Client: The target is the Ais protein from Pseudomonas: MTVVAIAVSLLILTGYTYWPRSPVDLAIDSHSRIASLYDSWKKGEVVMLVRHGERCDRSNNDCVGPRDGITRHGQQVSAEVGRSLEGLGLTQTDVVASPSTRTLQTAEFLVGHPVAAQDWLFDCENMSLDQVMAHKASQRNLVLVTHSGCISQIEKQQGYYHADMSDYDSVVFISMNRQGRPVIRGLLNPEGWNQLMVKGSK

The starting binder is this nanobody: EVQLVESGGGLVQPGGSLTLSCAASGFTFIIDIMAWYRQAPGKKRELVAYITSSGSTNYMKSVKGRFTISRDNAKNSVYLQMNSLRAEDTAVYYCAAMVGEDDPLYWGQGTLVTVSS

Computed backbone of the complex, before any changes:
Amino acid sequence: MTVVAIAVSLLILTGYTYWPRSPVDLAIDSHSRIASLYDSWKKGEVVMLVRHGERCDRSNNDCVGPRDGITRHGQQVSAEVGRSLEGLGLTQTDVVASPSTRTLQTAEFLVGHPVAAQDWLFDCENMSLDQVMAHKASQRNLVLVTHSGCISQIEKQQGYYHADMSDYDSVVFISMNRQGRPVIRGLLNPEGWNQLMVKGSK
Amino acid sequence: EVQLVESGGGLVQPGGSLTLSCAASGFTFIIDIMAWYRQAPGKKRELVAYITSSGSTNYMKSVKGRFTISRDNAKNSVYLQMNSLRAEDTAVYYCAAMVGEDDPLYWGQGTLVTVSS
């Protein structure tokens, strides 16, 4: 009886501890992973999934415009992330967004001008990593401003079945591995950009 | 309870017209995106048209100029006016709505449109 109870408890504990979690947080990760990401970015090999900024309809903060958009706080954070993206380089980068107000606003504050809407960016349950990569032009990075449900769908396809919901303005980086398959390289919350930029500039 | 109910499907001759309607209930906010999809036998479901809460629209190439999507935000209803119908427009048409960002799209049960001589 006691031996069986200990064995079952160990199996449950082992299963819980090895269950996939969120992608690695690049703000606290190793220098080598960040350096590899920078190399891929310079080659135009990266896709970046961005969750829109803070929803106005779910916040007490002031709205930029209509309630189905983002807050002024979301505008500020999106602009701060955009300044960090300029440090990576945007000249070899395509930026598009889901057609919702909040995703279009986020993208505009990210890059300083309106961006094209893309319909496949709101149909999250049908989104696949192969579809994402098919929209990427050769030697050009792709920034996709979308929804937490779409990011979660891609995370699940990469084995992150129990990932935390993406924060507002957080990003997930995707690039090809050595076998030529697209993989998630890590995530970055908006407050972590300073750490990533310090490590990558070396 | 959140529900989408389509209506207006049926049998029509080539060159004819139909109006599809979709009534959404159980929502307390204006729905961000409302869309029509269709699925022909043996094919994947494909986006036909969408309309945003601000009234911006988009259409698949093969229906542009023939179909018109519209919405009534007060009723949370979306409509698809289909003109100059062709045999290749034969499909089950689905209403879809983006309400919550963490949830999948909400789907109606579908309405069959048959374009045949």

Consultant: All the structures here are computer models, and the effects on binding are predicted from them, not measured.

Client: Numbering each chain sequentially, what does D103E in the binder's CDR3 loop do in the first round?

Consultant: Predicted binding is about the same. Neither Asp103 nor the longer glutamate makes steady contact with the target, so the starting design remains the running best.

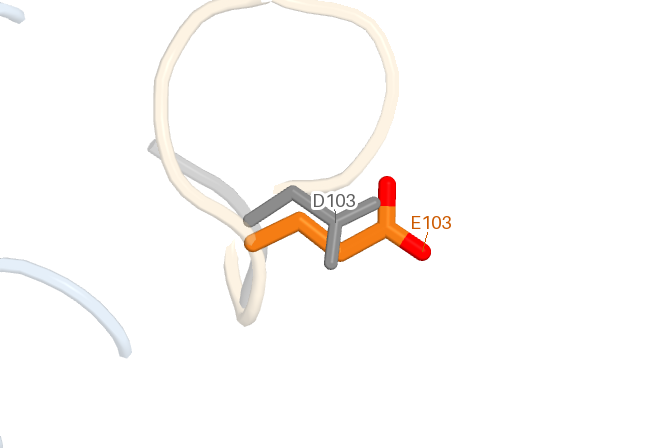
D103E, with the old side chain gray and the new one orange; target residues, otherwise blue, are too distant to appear. Dashes in these pictures mark polar contacts in a single prediction; the text goes by what most predictions agree on, which may be fewer bonds.

Client: What about T52Q in CDR2?

Consultant: Predicted binding hardly changes, so Thr52 stays. Both side chains rest against the target's Pro99. Glutamine adds a hydrogen bond to that proline's backbone, but an extra bond need not bring a net gain.

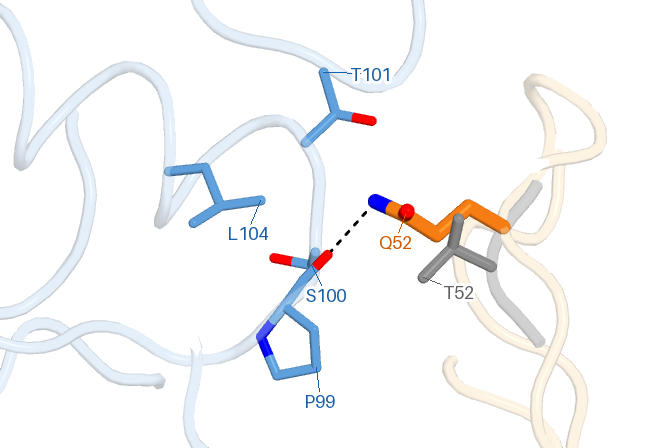
T52Q beside the target's Pro99, Ser100 and Thr101.

Client: And D32Y in CDR1?

Consultant: That variant is predicted to bind far more weakly. The binder's Asp32 forms a salt bridge with the target's Arg102, despite lying near the like-charged Asp68. With tyrosine, the binder cannot be placed reliably, so lost charge and added bulk are only plausible causes.

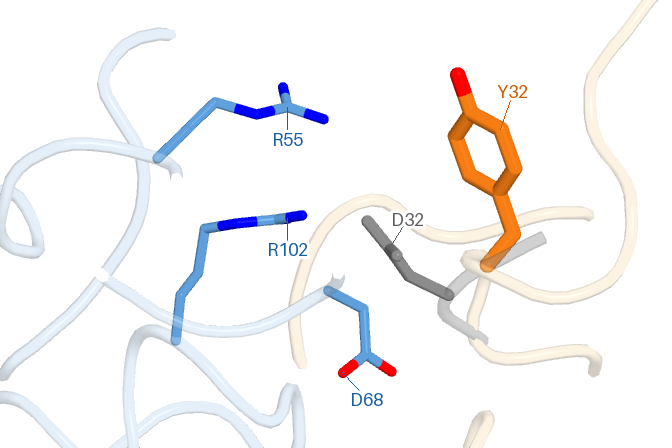
D32Y laid onto the earlier pose, with the target's Arg55, Asp68 and Arg102.

Client: How does S53K in CDR2 fare?

Consultant: It is predicted to bind more weakly. The binder's Ser53 hydrogen-bonds to the target's Asp68. Lysine might seem a natural partner for that acid, but the variant has no dependable modelled arrangement to show such a pairing.

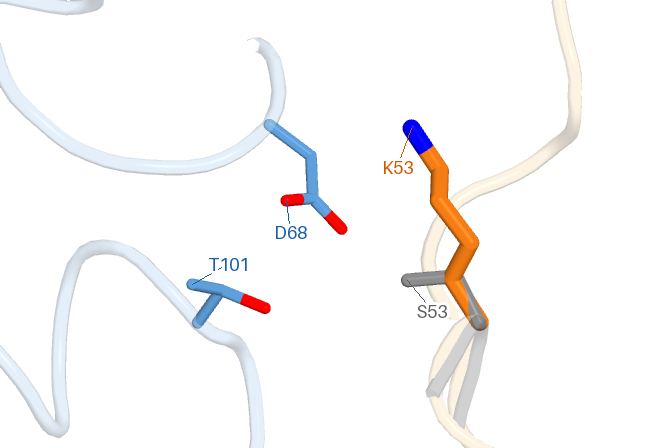
S53K near the target's Asp68 and Thr101.

Client: What happens with E101G in CDR3?

Consultant: It is predicted to bind more tightly and becomes the running best. The contacts alone don't explain this. Glu101 has a salt bridge to the target's Arg51, a hydrogen bond to His52 and a backbone bond to Gly149, whereas Gly101 only grazes Arg55. Perhaps glycine's small size and flexibility let the loop settle with less strain.

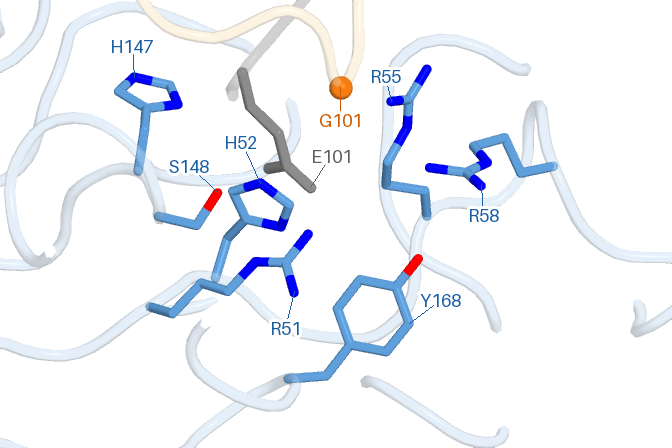
E101G among the target's Arg51, His52, Arg55 and His147.

Client: With Gly101 in place, what does M98S do?

Consultant: It leaves predicted binding about level and is not kept. Met98, in CDR3, lies against the target's Phe122 and His147, and serine gives up those contacts. Meanwhile, the backbones of the binder's Val99 and Gly100 gain hydrogen bonds to the target's Arg55 and His147 respectively, which may compensate.

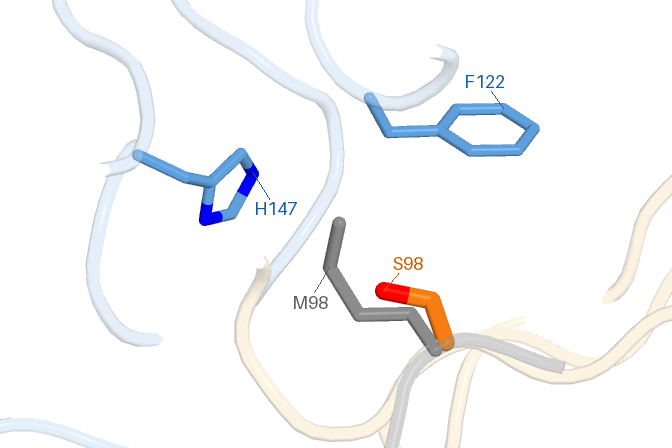
M98S facing the target's Phe122 and His147.

Client: What about S53V?

Consultant: It is predicted to bind about as tightly as the running best, so Ser53 stays. Valine trades the hydrogen bond to the target's Asp68 for simple contact, suggesting that this bond is dispensable.

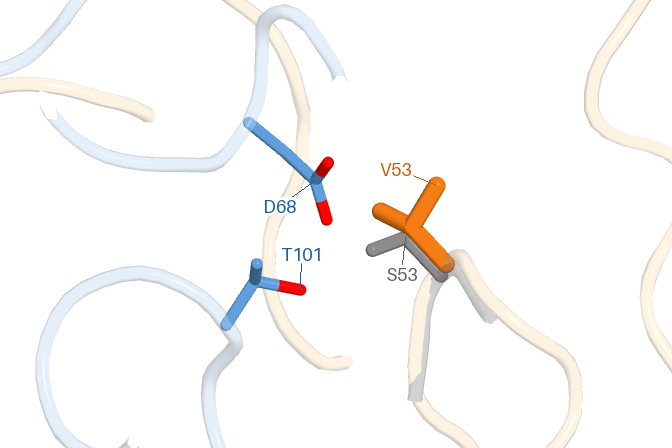
S53V alongside the target's Asp68 and Thr101.

Client: And Y50F in CDR2?

Consultant: The binder is predicted to bind far more weakly. Its Tyr50 nestles against the target's Pro99, Asp119 and Phe122. Phenylalanine lacks only the hydroxyl, yet the resulting complex is too uncertain to interpret. That group may suit the polar edge of this patch, though no specific hydrogen bond accounts for the loss.

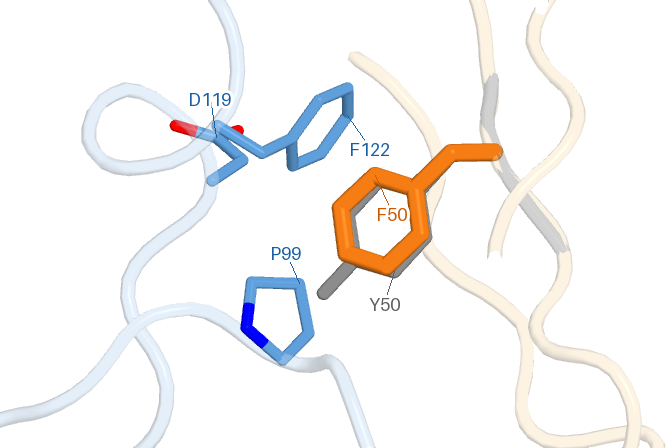
Y50F laid onto the earlier pose, with the target's Pro99, Asp119 and Phe122.

Client: How does M98F compare?

Consultant: It is predicted to bind more tightly, and joins E101G in the running best. Phe98 keeps methionine's partners, the target's Phe122 and His147, and a rigid aromatic ring probably fits their rings better. The binder's Val99 and Gly100 gain backbone hydrogen bonds too, but they also do so with serine, so those bonds are unlikely to be the whole explanation.

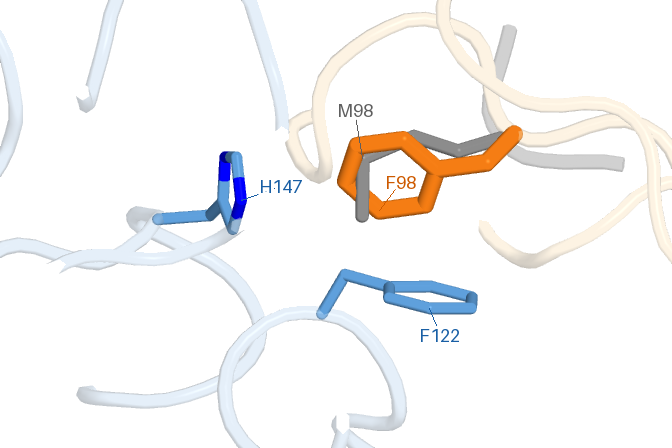
M98F with the target's Phe122 and His147.

Client: What does I33M in CDR1 do?

Consultant: This variant is predicted to bind more weakly. Ile33 touches the target's Pro99, Ser100 and Phe122, and methionine loses Ser100. The branched isoleucine may fill this spot better, and a new hydrogen bond from the binder's Gly101 backbone to the target's Ser148 does not appear to make up for it.

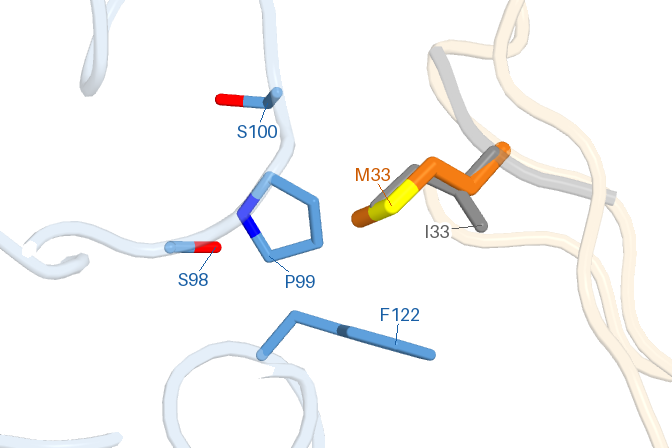
I33M beside the target's Pro99, Ser100 and Phe122.

Client: And S53Q?

Consultant: Predicted binding is essentially unchanged. Glutamine preserves serine's hydrogen bond to the target's Asp68 and also leans against that residue, without evident benefit. The running best keeps Ser53.

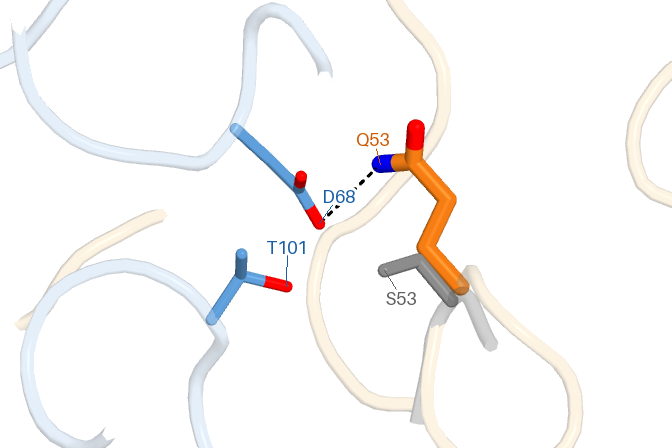
S53Q next to the target's Asp68 and Thr101.

Client: What comes of D32E?

Consultant: Predicted to bind more tightly, it becomes the running best. Glu32 retains the salt bridge to the target's Arg102 and adds one to Arg55, although the like-charged Asp57 remains close. The longer side chain seems to carry the charge to where both arginines can use it. The binder's Leu105 also picks up contact with the target's Asp123.

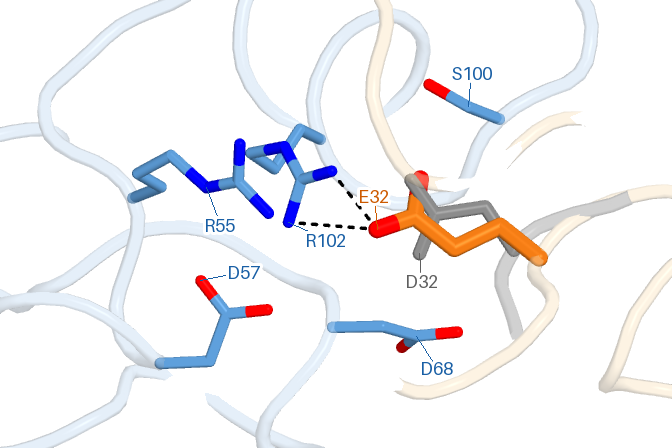
D32E among the target's Arg55, Asp57, Asp68 and Arg102.

Client: What about G100S in CDR3?

Consultant: It is predicted to bind far more weakly. Gly100 lightly brushes the target's His52, Arg55, Arg102 and His147. Serine hydrogen-bonds to Arg55, but the binder's Glu32 loses its salt bridge to that arginine, and its Leu47 loses contact with the target's Phe122. Even a small side chain here may disturb more valuable interactions.

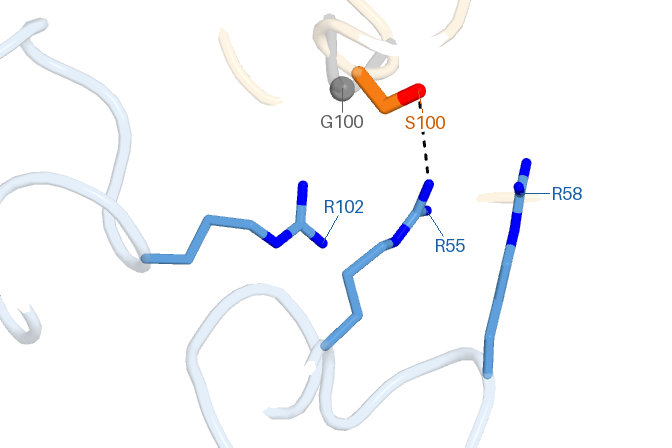
G100S near the target's Arg55, Arg58 and Arg102.

Client: How does E32G fare?

Consultant: Compared with the running best, it is predicted to bind far more weakly. Glycine forfeits the salt bridges to the target's Arg55 and Arg102 and scarcely reaches Asp68. The binder's Phe29 and Leu105 lose contacts as well. Together with D32Y, this suggests that an acid here anchors the interface.

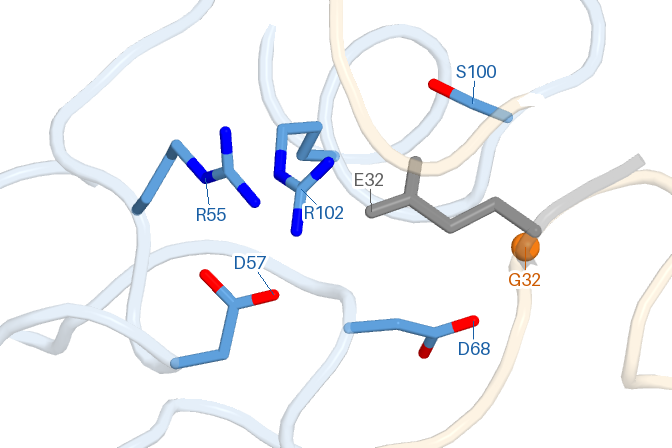
E32G with the target's Arg55, Asp68 and Arg102.

Client: What does S53K do on the current running best?

Consultant: In this round it is predicted to bind far more weakly. Lysine touches the target's Asp68 but forms no salt bridge to replace serine's hydrogen bond, and the binder's Phe29 comes away from the target's Arg58. Since valine and glutamine are tolerated, lysine's length or charge is a likelier cause than the missing bond.

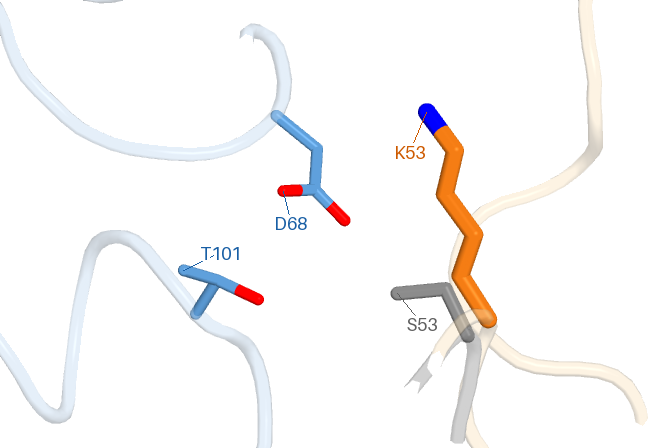
S53K beside the target's Asp68 and Thr101.

Client: And G101Y?

Consultant: The variant is predicted to bind far more weakly. In the running best, Gly101 makes a backbone-to-backbone hydrogen bond with the target's Gly149. Tyrosine lies against the target's Arg58 instead, while the binder's Asp102 loses its salt bridge to Arg55 and its Leu47 parts from Phe122. The bulky ring probably displaces the loop.

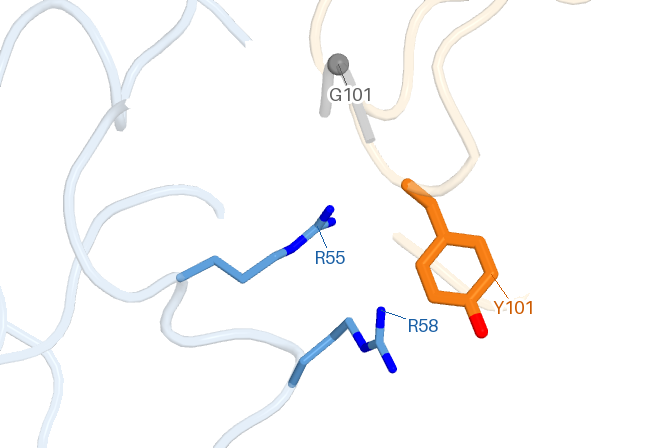
G101Y, with the old binder laid onto the new pose, near the target's Arg55 and Arg58.

Client: What happens with D102Q in CDR3?

Consultant: It is predicted to bind far more weakly. Asp102 forms salt bridges with the target's Arg51 and Arg55 and a hydrogen bond with Ser148. The glutamine variant yields no trustworthy placement, but removing a negative charge from such a basic site is a reasonable explanation.

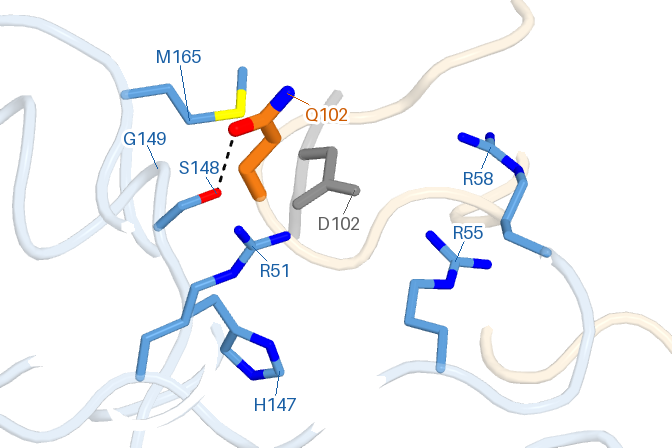
D102Q among the target's Arg51, Arg55, Arg58 and Ser148.

Client: What about F29L+N58D, in CDR1 and CDR2?

Consultant: With both mutations, the binder is predicted to bind more tightly, and the pair is carried forward. Phe29 rests on the target's Arg58, whereas Leu29 meets Asp57. The binder's Asn58 only skims the target's Asp119, and its replacement, Asp58, has no lasting contact. These shifts offer no clear reason for the gain, and neither mutation is tested alone, so neither can take the credit.

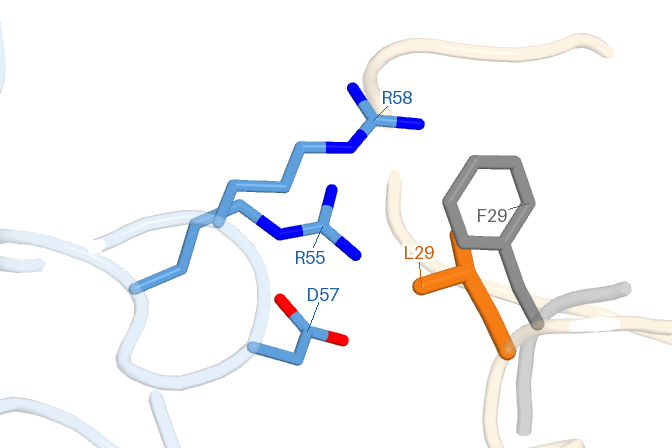
F29L beside the target's Arg55, Asp57 and Arg58.

Client: Which design is best overall?

Consultant: It is the one carrying F29L+D32E+N58D+M98F+E101G, which has a confidently modelled interface and is predicted to bind far more tightly than the start. Its sequence is: EVQLVESGGGLVQPGGSLTLSCAASGFTLIIEIMAWYRQAPGKKRELVAYITSSGSTDYMKSVKGRFTISRDNAKNSVYLQMNSLRAEDTAVYYCAAFVGGDDPLYWGQGTLVTVSS

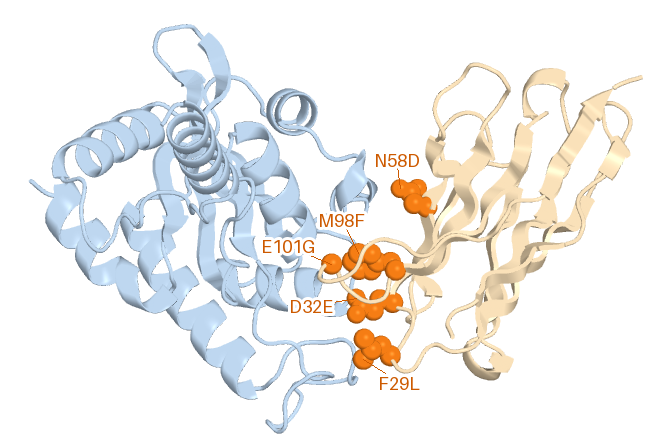
The whole final complex, with the target pale blue, the binder pale orange and the side chains that differ from the start as orange spheres.

Client: So what does this target want from a binder?

Consultant: The predictions favor acids facing its arginines. Glutamate at binder position 32 reaches the target's Arg55 and Arg102, while aspartate at 102 pairs with Arg51, Arg55 and Arg58 in the final design. Glycines at binder positions 100 and 101 are favored too, probably because they let CDR3 lie close to this basic surface.

Around the target's Pro99, Phe122 and His147, the predictions favor aromatic and branched side chains: the binder's Phe98, Ile33 and Tyr50, hydroxyl included. Its Leu47 and Leu105 also meet Phe122, and its Tyr37 hydrogen-bonds to the target's Asp123, though these positions are untested. The binder's Leu29 and Asp58 are supported only as a pair.

There is some latitude at binder positions 52 and 103, and 53 accepts serine, valine or glutamine. The predictions argue against lysine at 53, methionine at 33, phenylalanine at 50, removing the acid at 32 or 102, and adding bulk at 100 or 101, even when the larger side chain makes a contact of its own.